# Mutating a nanobody against methylmalonyl-CoA epimerase

The target is methylmalonyl-CoA epimerase from Chloroflexota.

Target sequence: MGIEGLLKVGIAVKDLEEAKRLFGQVFGLASEGEDTYEPLSMRYSLSSLGNMLLELIQPTGPEGPIARFIKNHGEGLQHICFTVSDIEEVMKQLKQQGIEFVPESPFELDAAFGRAKFAFARPRAFNGVIVEFVEVVRPAA

Starting nanobody, numbered sequentially along the chain: QVQLQESGGGLVQAGGSLRLSCAASGSSIGTYFVGWYRQAPGKQREFVAISFGTSTRYAGSVKGRFTISRDNAKNTVYLQMNSLEPEDTAVYYCNVENVYDDYWGQGTQVTVSA

The predicted pose of the binder on its target:
Amino acid sequence: MGIEGLLKVGIAVKDLEEAKRLFGQVFGLASEGEDTYEPLSMRYSLSSLGNMLLELIQPTGPEGPIARFIKNHGEGLQHICFTVSDIEEVMKQLKQQGIEFVPESPFELDAAFGRAKFAFARPRAFNGVIVEFVEVVRPAA
Amino acid sequence: QVQLQESGGGLVQAGGSLRLSCAASGSSIGTYFVGWYRQAPGKQREFVAISFGTSTRYAGSVKGRFTISRDNAKNTVYLQMNSLEPEDTAVYYCNVENVYDDYWGQGTQVTVSA
Repeated sequence: MGIEGLLKVGIAVKDLEEAKRLFGQVFGLASEGEDTYEPLSMRYSLSSLGNMLLELIQPTGPEGPIARFIKNHGEGLQHICFTVSDIEEVMKQLKQQGIEFVPESPFELDAAFGRAKFAFARPRAFNGVIVEFVEVVRPAA
Repeated sequence: QVQLQESGGGLVQAGGSLRLSCAASGSSIGTYFVGWYRQAPGKQREFVAISFGTSTRYAGSVKGRFTISRDNAKNTVYLQMNSLEPEDTAVYYCNVENVYDDYWGQGTQVTVSA
């Protein structure tokens, strides 16, 4: 299994500006970048913490996975993300153990940390935790 | 919950075209991965196309011939199938999914005659 490390932790919040102030004041974790990701109806803020990222995520409307999480569970840890060396091989091995993925094959996109392939494991496989897997194909310059 | 209904299948000669539609009801599909799969008799269901946001991906066997699209205002997913071959004969299924949900239509038959 080619797990390289923990890339990020995502925290679903109702009010991104208030969460940013809290984490900034209490922990000194300033927002280093923010954006809206329309396909998932979310706004997010990223802070570096060592070699990983803390992601605070607010829904932008009543739909999407962040809004669904808050409706069912309240605010909290929504997902963790591992970096992997070969996402196709990791997914193949985990599928043989009955783990389901969304999407079934990795999707490729440009992210803040570089060109990457990603997929999510369904949370029922991991005690209700959404686990994301990312292979960085080409690191950011 | 989301309910999916495919339409637009039928019989077509090789080299022809069809456009499949998948109408979703119940909830909006705008934040979901949406896709098309197909199953020929005696074979396992296979991936055809997927769309998320502005990104799309296709199986190698259909790339350049098939185009997935969606109209979020109509809550509908499309598959434009051009240059059809007999090997494209299958039941075509619409899929809508995210980390929580996995919805499938009942399928629409596409038959391509030589």

All structures and binding changes described here are computational predictions, unconfirmed by measurement.

## R57N

Binder R57, in CDR2, hydrogen-bonds to the backbone of target S105 and P106 and rests against S105 and F107. The R57N mutation is predicted to boost affinity, and the mutant becomes the current lead. N57 keeps the F107 contact, meets target E108 and hydrogen-bonds to its backbone. The shorter amide may suit this strand better.

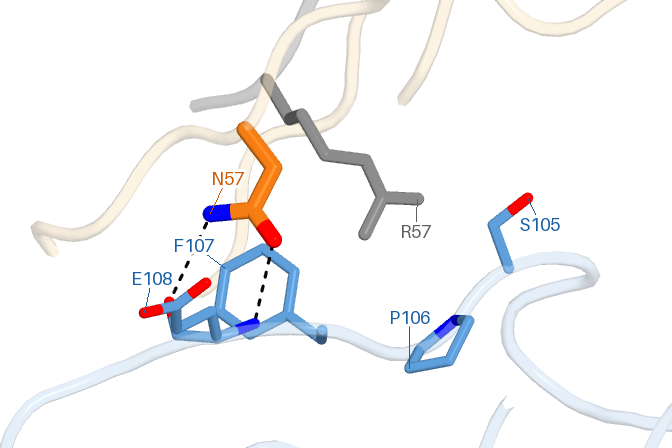
R57N beside target S105, P106, F107 and E108, with the old side chain in gray, the new one in orange and the target's residues in blue. Only one of the repeated predictions is pictured each time, with dashes for its possible hydrogen bonds; the description keeps to bonds found in a majority of the models.

## F52P

Binder F52, in CDR2, sits among target Y37, P39, L40, F107 and F118. Proline here strongly disfavors predicted binding relative to the current lead. P52 makes a backbone hydrogen bond to target Y37, but its packing is reduced to F107. The small ring probably cannot cover this hydrophobic patch.

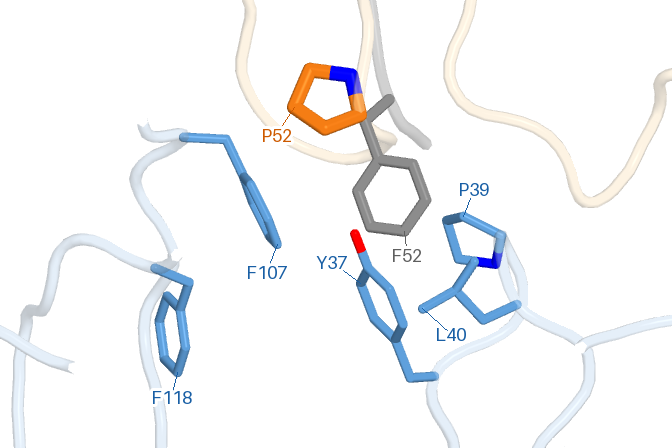
F52P with target Y37, P39, L40, F107 and F118.

## I50V, G53Q and E97Q

In CDR2, binder I50 contacts target P103 and F107, and G53 grazes P39. In CDR3, E97 touches target V102 and forms a salt bridge with R122. The mutant's affinity is estimated to be far lower than the current lead's. Q53 gains packing against P39, but V50 nearly loses contact and Q97 gives up the salt bridge. Either loss could contribute, and this mutant cannot separate them.

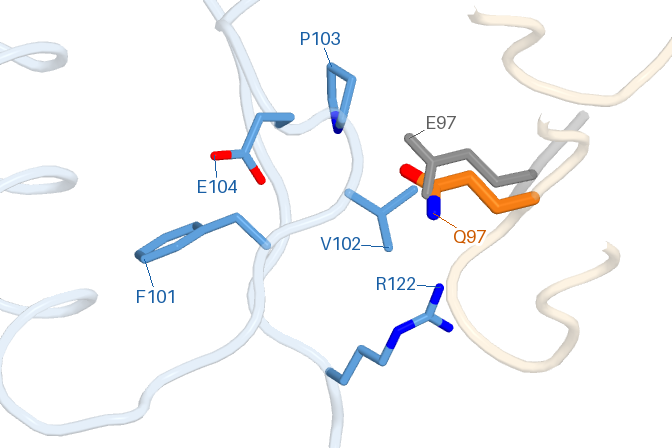
E97Q with target V102, P103, E104 and R122.

## F52I, G53M and N98Y

Binder F52 covers the hydrophobic patch, G53 lies near target P39, and N98 in CDR3 makes a backbone hydrogen bond to target R122. This mutant is modelled to bind much less strongly than the current lead. I52 contacts target P103 and F107, M53 takes over much of the patch, and Y98 adds target P65. Binder I50 loses its packing, however, so the new contacts may come at the cost of the overall CDR2 fit.

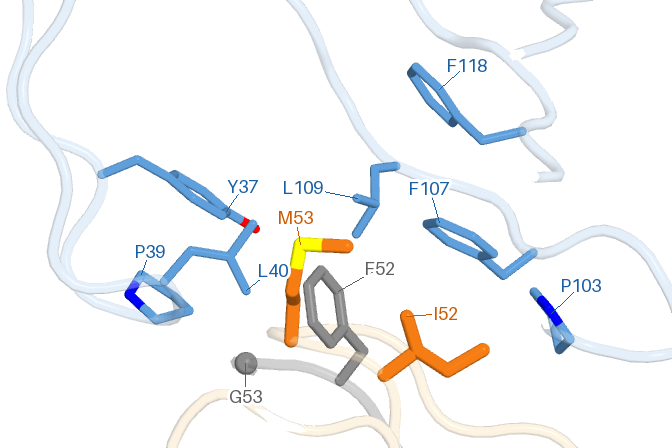
F52I and G53M with target Y37, P39, L40, P103, F107 and L109.

## T31I, N57T and Y100N

Binder T31, in CDR1, touches target G64. N57 bonds to the target's E108 backbone, and Y100 in CDR3 lies against target P65, R68 and P123. The binding prediction is a large loss against the current lead. I31 shifts to target E63, T57 only brushes the strand, and N100 keeps just R68. The missing hydrogen bond and aromatic surface are both plausible causes.

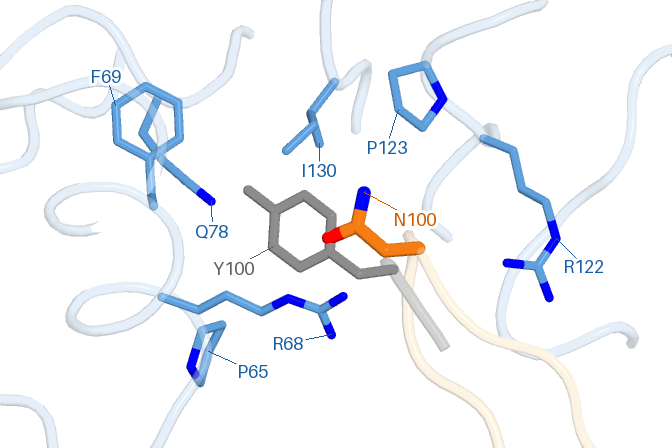
Y100N with target P65, R68, F69, P123 and I130.

## I50S, F52Y and N98L

Binder I50 and F52 both press on target F107, while N98 bonds through its backbone to target R122. Together, these mutations are predicted to compromise the current lead's affinity severely. L98 preserves the backbone bond, but S50 loses target P103, and Y52 retains only L40 and F107. The salt bridge from binder D101 to target R68 also disappears, suggesting disruption in both CDR2 and CDR3.

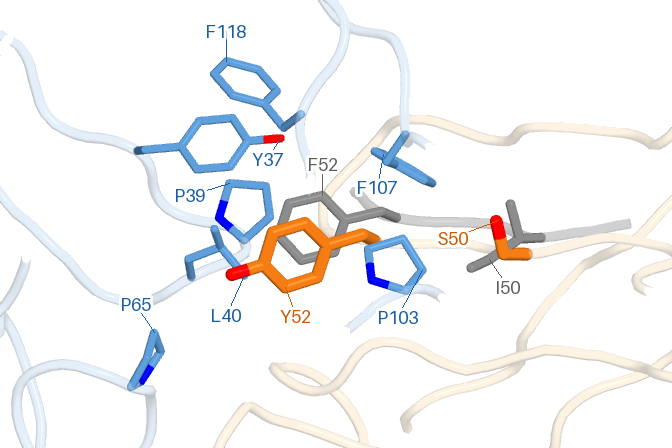
F52Y and I50S with target Y37, P39, L40, P103 and F107.

## F33Y, N57L and Y100F

Binder F33, in CDR1, nestles against target V102, P103, F107 and F118. N57 engages target F107 and E108, and Y100 meets target P65, R68 and P123. This combination strongly disfavors predicted binding compared with the current lead. The mutant cannot be placed reliably on the target, so there are no contacts to explain the result.

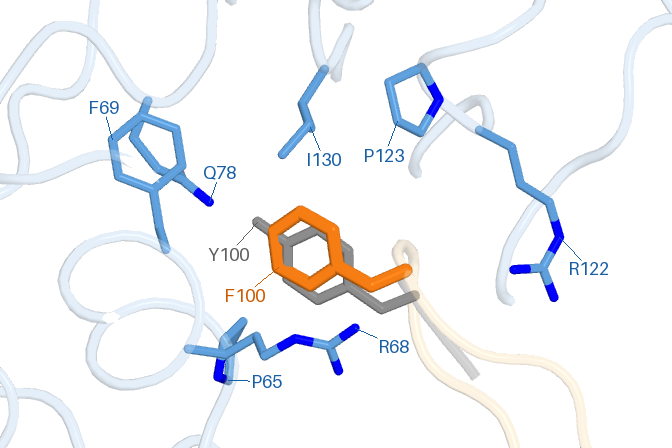
Y100F with target P65, R68, F69, P123 and I130.

## T56W, N57W and Y100Q

Binder T56, in CDR2, skims target F107, N57 bonds to target E108, and Y100 spans target P65, R68 and P123. Estimated affinity falls far below that of the current lead. W56 adds little contact, W57 packs without the hydrogen bond, and Q100 scarcely reaches the target. Extra bulk in CDR2 apparently fails to offset these losses.

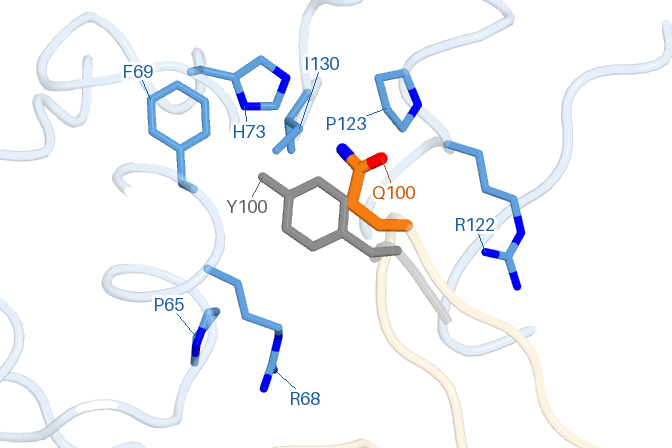
Y100Q with target P65, R68, H73, R122, P123 and I130.

## T31N and I50V

Binder T31 rests on target G64, and I50 on target P103 and F107. The mutant is expected to bind less strongly than the current lead. N31 gains hydrogen bonds to target S41 and the backbone of P39 and G64, yet V50 loses P103. New polar bonds must repay the cost of displacing water, so they may not compensate for lost packing.

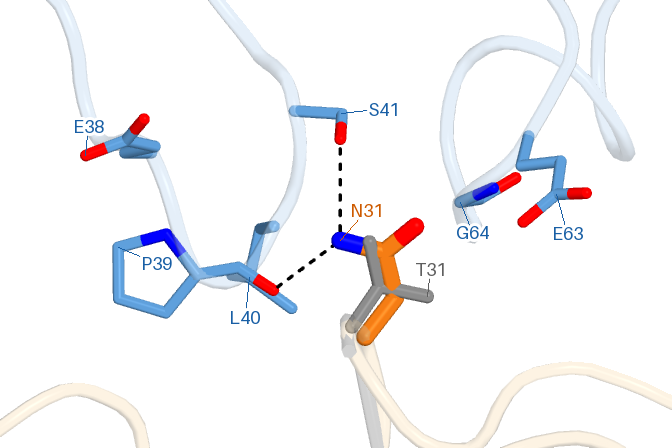
T31N with target P39, S41 and G64.

## G30R, G53V and N98D

Binder G30 in CDR1 and G53 in CDR2 make only glancing contact with target P39, while N98 has its backbone bond to target R122. The predicted result is a gain in binding, and all three mutations join R57N in the current lead.

R30 forms a salt bridge with target E63 and hydrogen-bonds to S41 and the backbone of E38 and P39. V53 settles against target P39 and L40. D98 keeps the backbone bond and pairs with target R68, which binder T31 and Y32 also engage. Matched charges and added packing probably help, though no single mutation can take the credit.

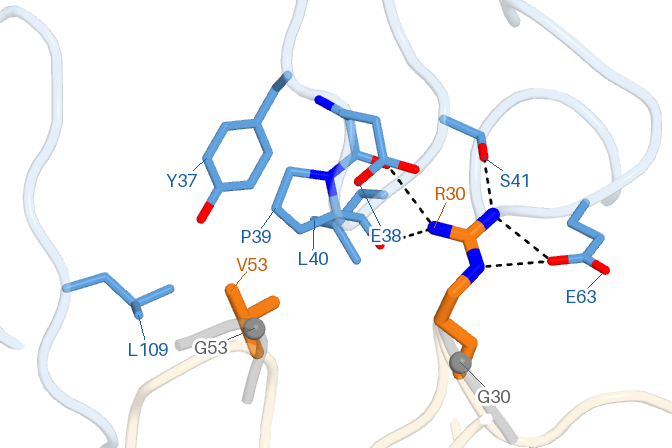
G30R and G53V with target E38, P39, L40, S41 and E63.

## D98L and D102S

In CDR3, binder D98 and D102 form salt bridges with target R68 and R122, respectively. The mutations sharply compromise predicted affinity relative to the current lead. Both bridges vanish, although L98 retains the backbone bond to R122. These arginines appear to prefer acidic partners.

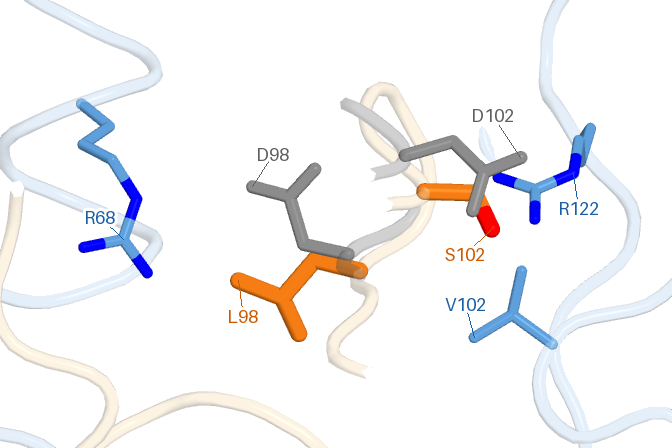
D98L and D102S with target R68, V102 and R122.

## T31D and V99E

Binder T31 touches target L40 and hydrogen-bonds to R68 and the G64 backbone. V99, in CDR3, sits against target F120, P123 and I130. The pair of mutations disfavors computed binding compared with the current lead. D31 gains a salt bridge with R68, but binder R30 loses its own with target E63, and E99 loses P123. Placing a charge against the nonpolar F120 and I130 is probably costly.

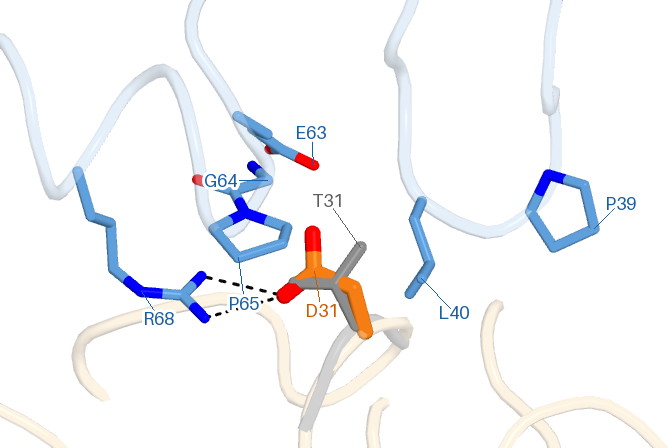
T31D with target L40, E63, G64, P65 and R68.

## S55W and E97A

Binder S55, in CDR2, bonds to the target's E108 backbone and touches L109. E97 contacts target V102 and pairs with R122. The mutant's affinity is estimated to be higher than the current lead's, so both mutations are carried forward.

W55 trades the hydrogen bond for packing across target P103, F107 and E108, while A97 gives up the salt bridge. Binder D98 also loses its backbone bond to R122. The broad indole ring plausibly outweighs these losses, especially as binder D102 still pairs with R122, but neither mutation is tested alone.

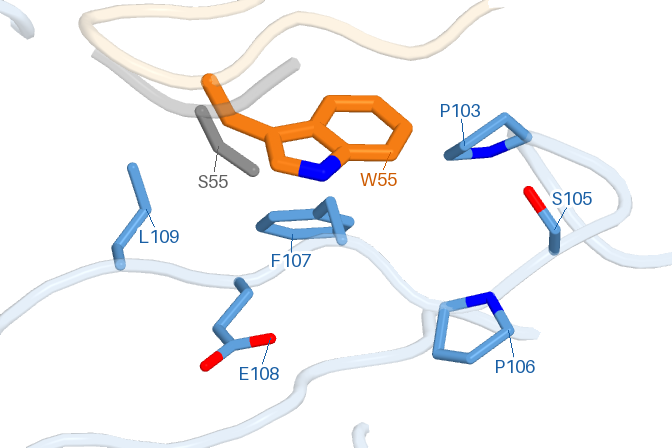
S55W with target P103, F107, E108 and L109.

## F33V, V99M and Y100S

Binder F33 contacts target V102, P103, F107 and F120. V99 lies on target F120, P123 and I130, and Y100 now meets target F69, H73, P123 and I130. The mutant is modelled to bind less strongly than the current lead. V33 loses F107 and F120, M99 exchanges P123 for V102, and S100 is almost out of reach. Lost aromatic packing may explain the decline, despite a new hydrogen bond from the binder's Y37 to target E104.

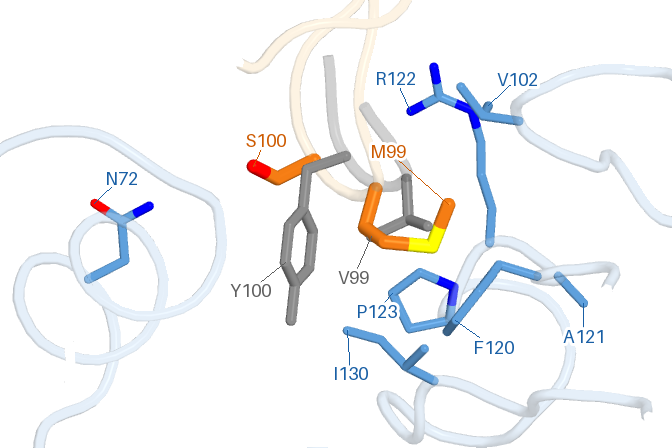
V99M and Y100S with target N72, V102, F120, R122, P123 and I130.

## S28Q

Binder S28, in CDR1, touches and hydrogen-bonds to target E63. The binding prediction is essentially no change, and the current lead stays. Q28 still touches E63, but the hydrogen bond and binder R30's salt bridge are gone. These polar contacts may contribute little overall.

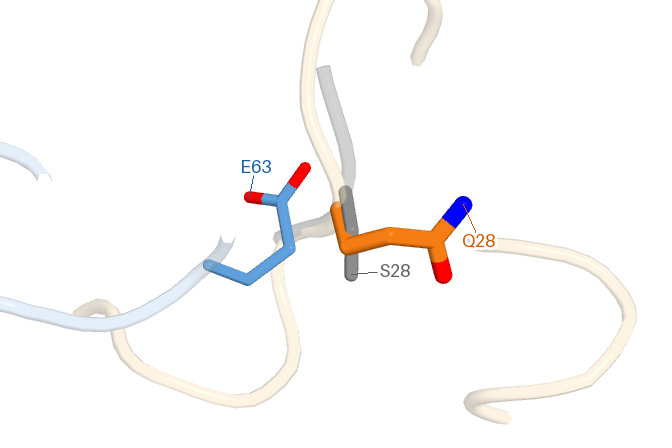
S28Q with target E63.

## S28A and D101R

Binder S28 bonds to target E63, while D101 in CDR3 now only grazes target R122. The mutations are predicted to spare affinity, and the current lead is retained. A28 touches E63 without a hydrogen bond, binder R30 again loses its salt bridge, and R101 hardly meets the target. Such marginal contact may explain why the charge reversal is tolerated.

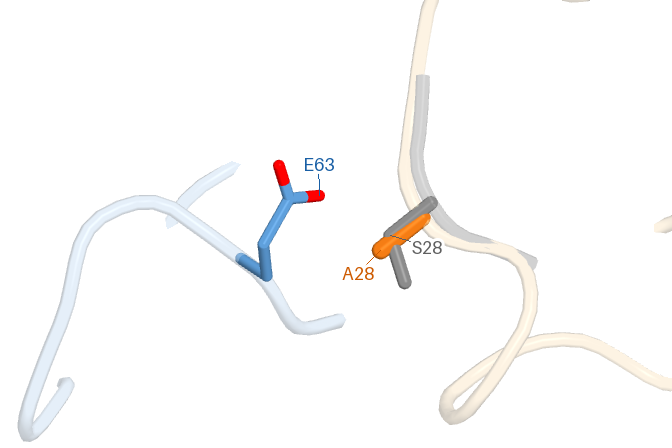
S28A with target E63.

## The resulting design

The best design carries G30R, G53V, S55W, R57N, E97A and N98D. Its predicted binding is far better than that of the starting nanobody, and its interface is modelled with confidence.

Final sequence: QVQLQESGGGLVQAGGSLRLSCAASGSSIRTYFVGWYRQAPGKQREFVAISFVTWTNYAGSVKGRFTISRDNAKNTVYLQMNSLEPEDTAVYYCNVADVYDDYWGQGTQVTVSA

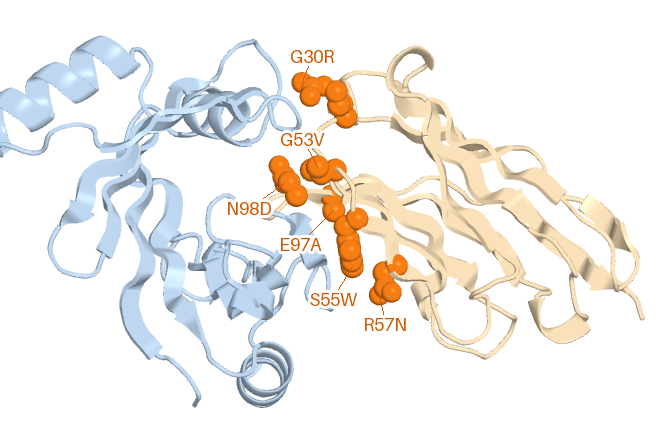
The final complex, with the target in pale blue, the binder in pale orange and the side chains that differ from the start as orange spheres.

## What this target wants from a binder

The predictions favor hydrophobic coverage of target P39, L40, P103, F107 and L109, supplied by aromatic binder residues F33, F52 and W55 and aliphatic I50 and V53. In CDR3, they favor nonpolar V99 and aromatic Y100 against target P123 and I130. Asparagine is preferred to arginine at binder position 57, although it is not among the final design's main contacts.

Around this packing, the favored binder offers acidic D98 and D102 to target R68 and R122, with T31 and Y32 also engaging R68. Binder R30 donates hydrogen bonds to target E38, P39 and S41. Binder positions 28 and 101 appear tolerant, and position 97 need not be acidic in the final setting.

The predictions argue against proline at binder position 52. With less certainty, because the mutations come in combinations, they also discourage shrinking F33 or I50, putting a small polar residue at 100, adding a charge at 99, or removing both acids at 98 and 102.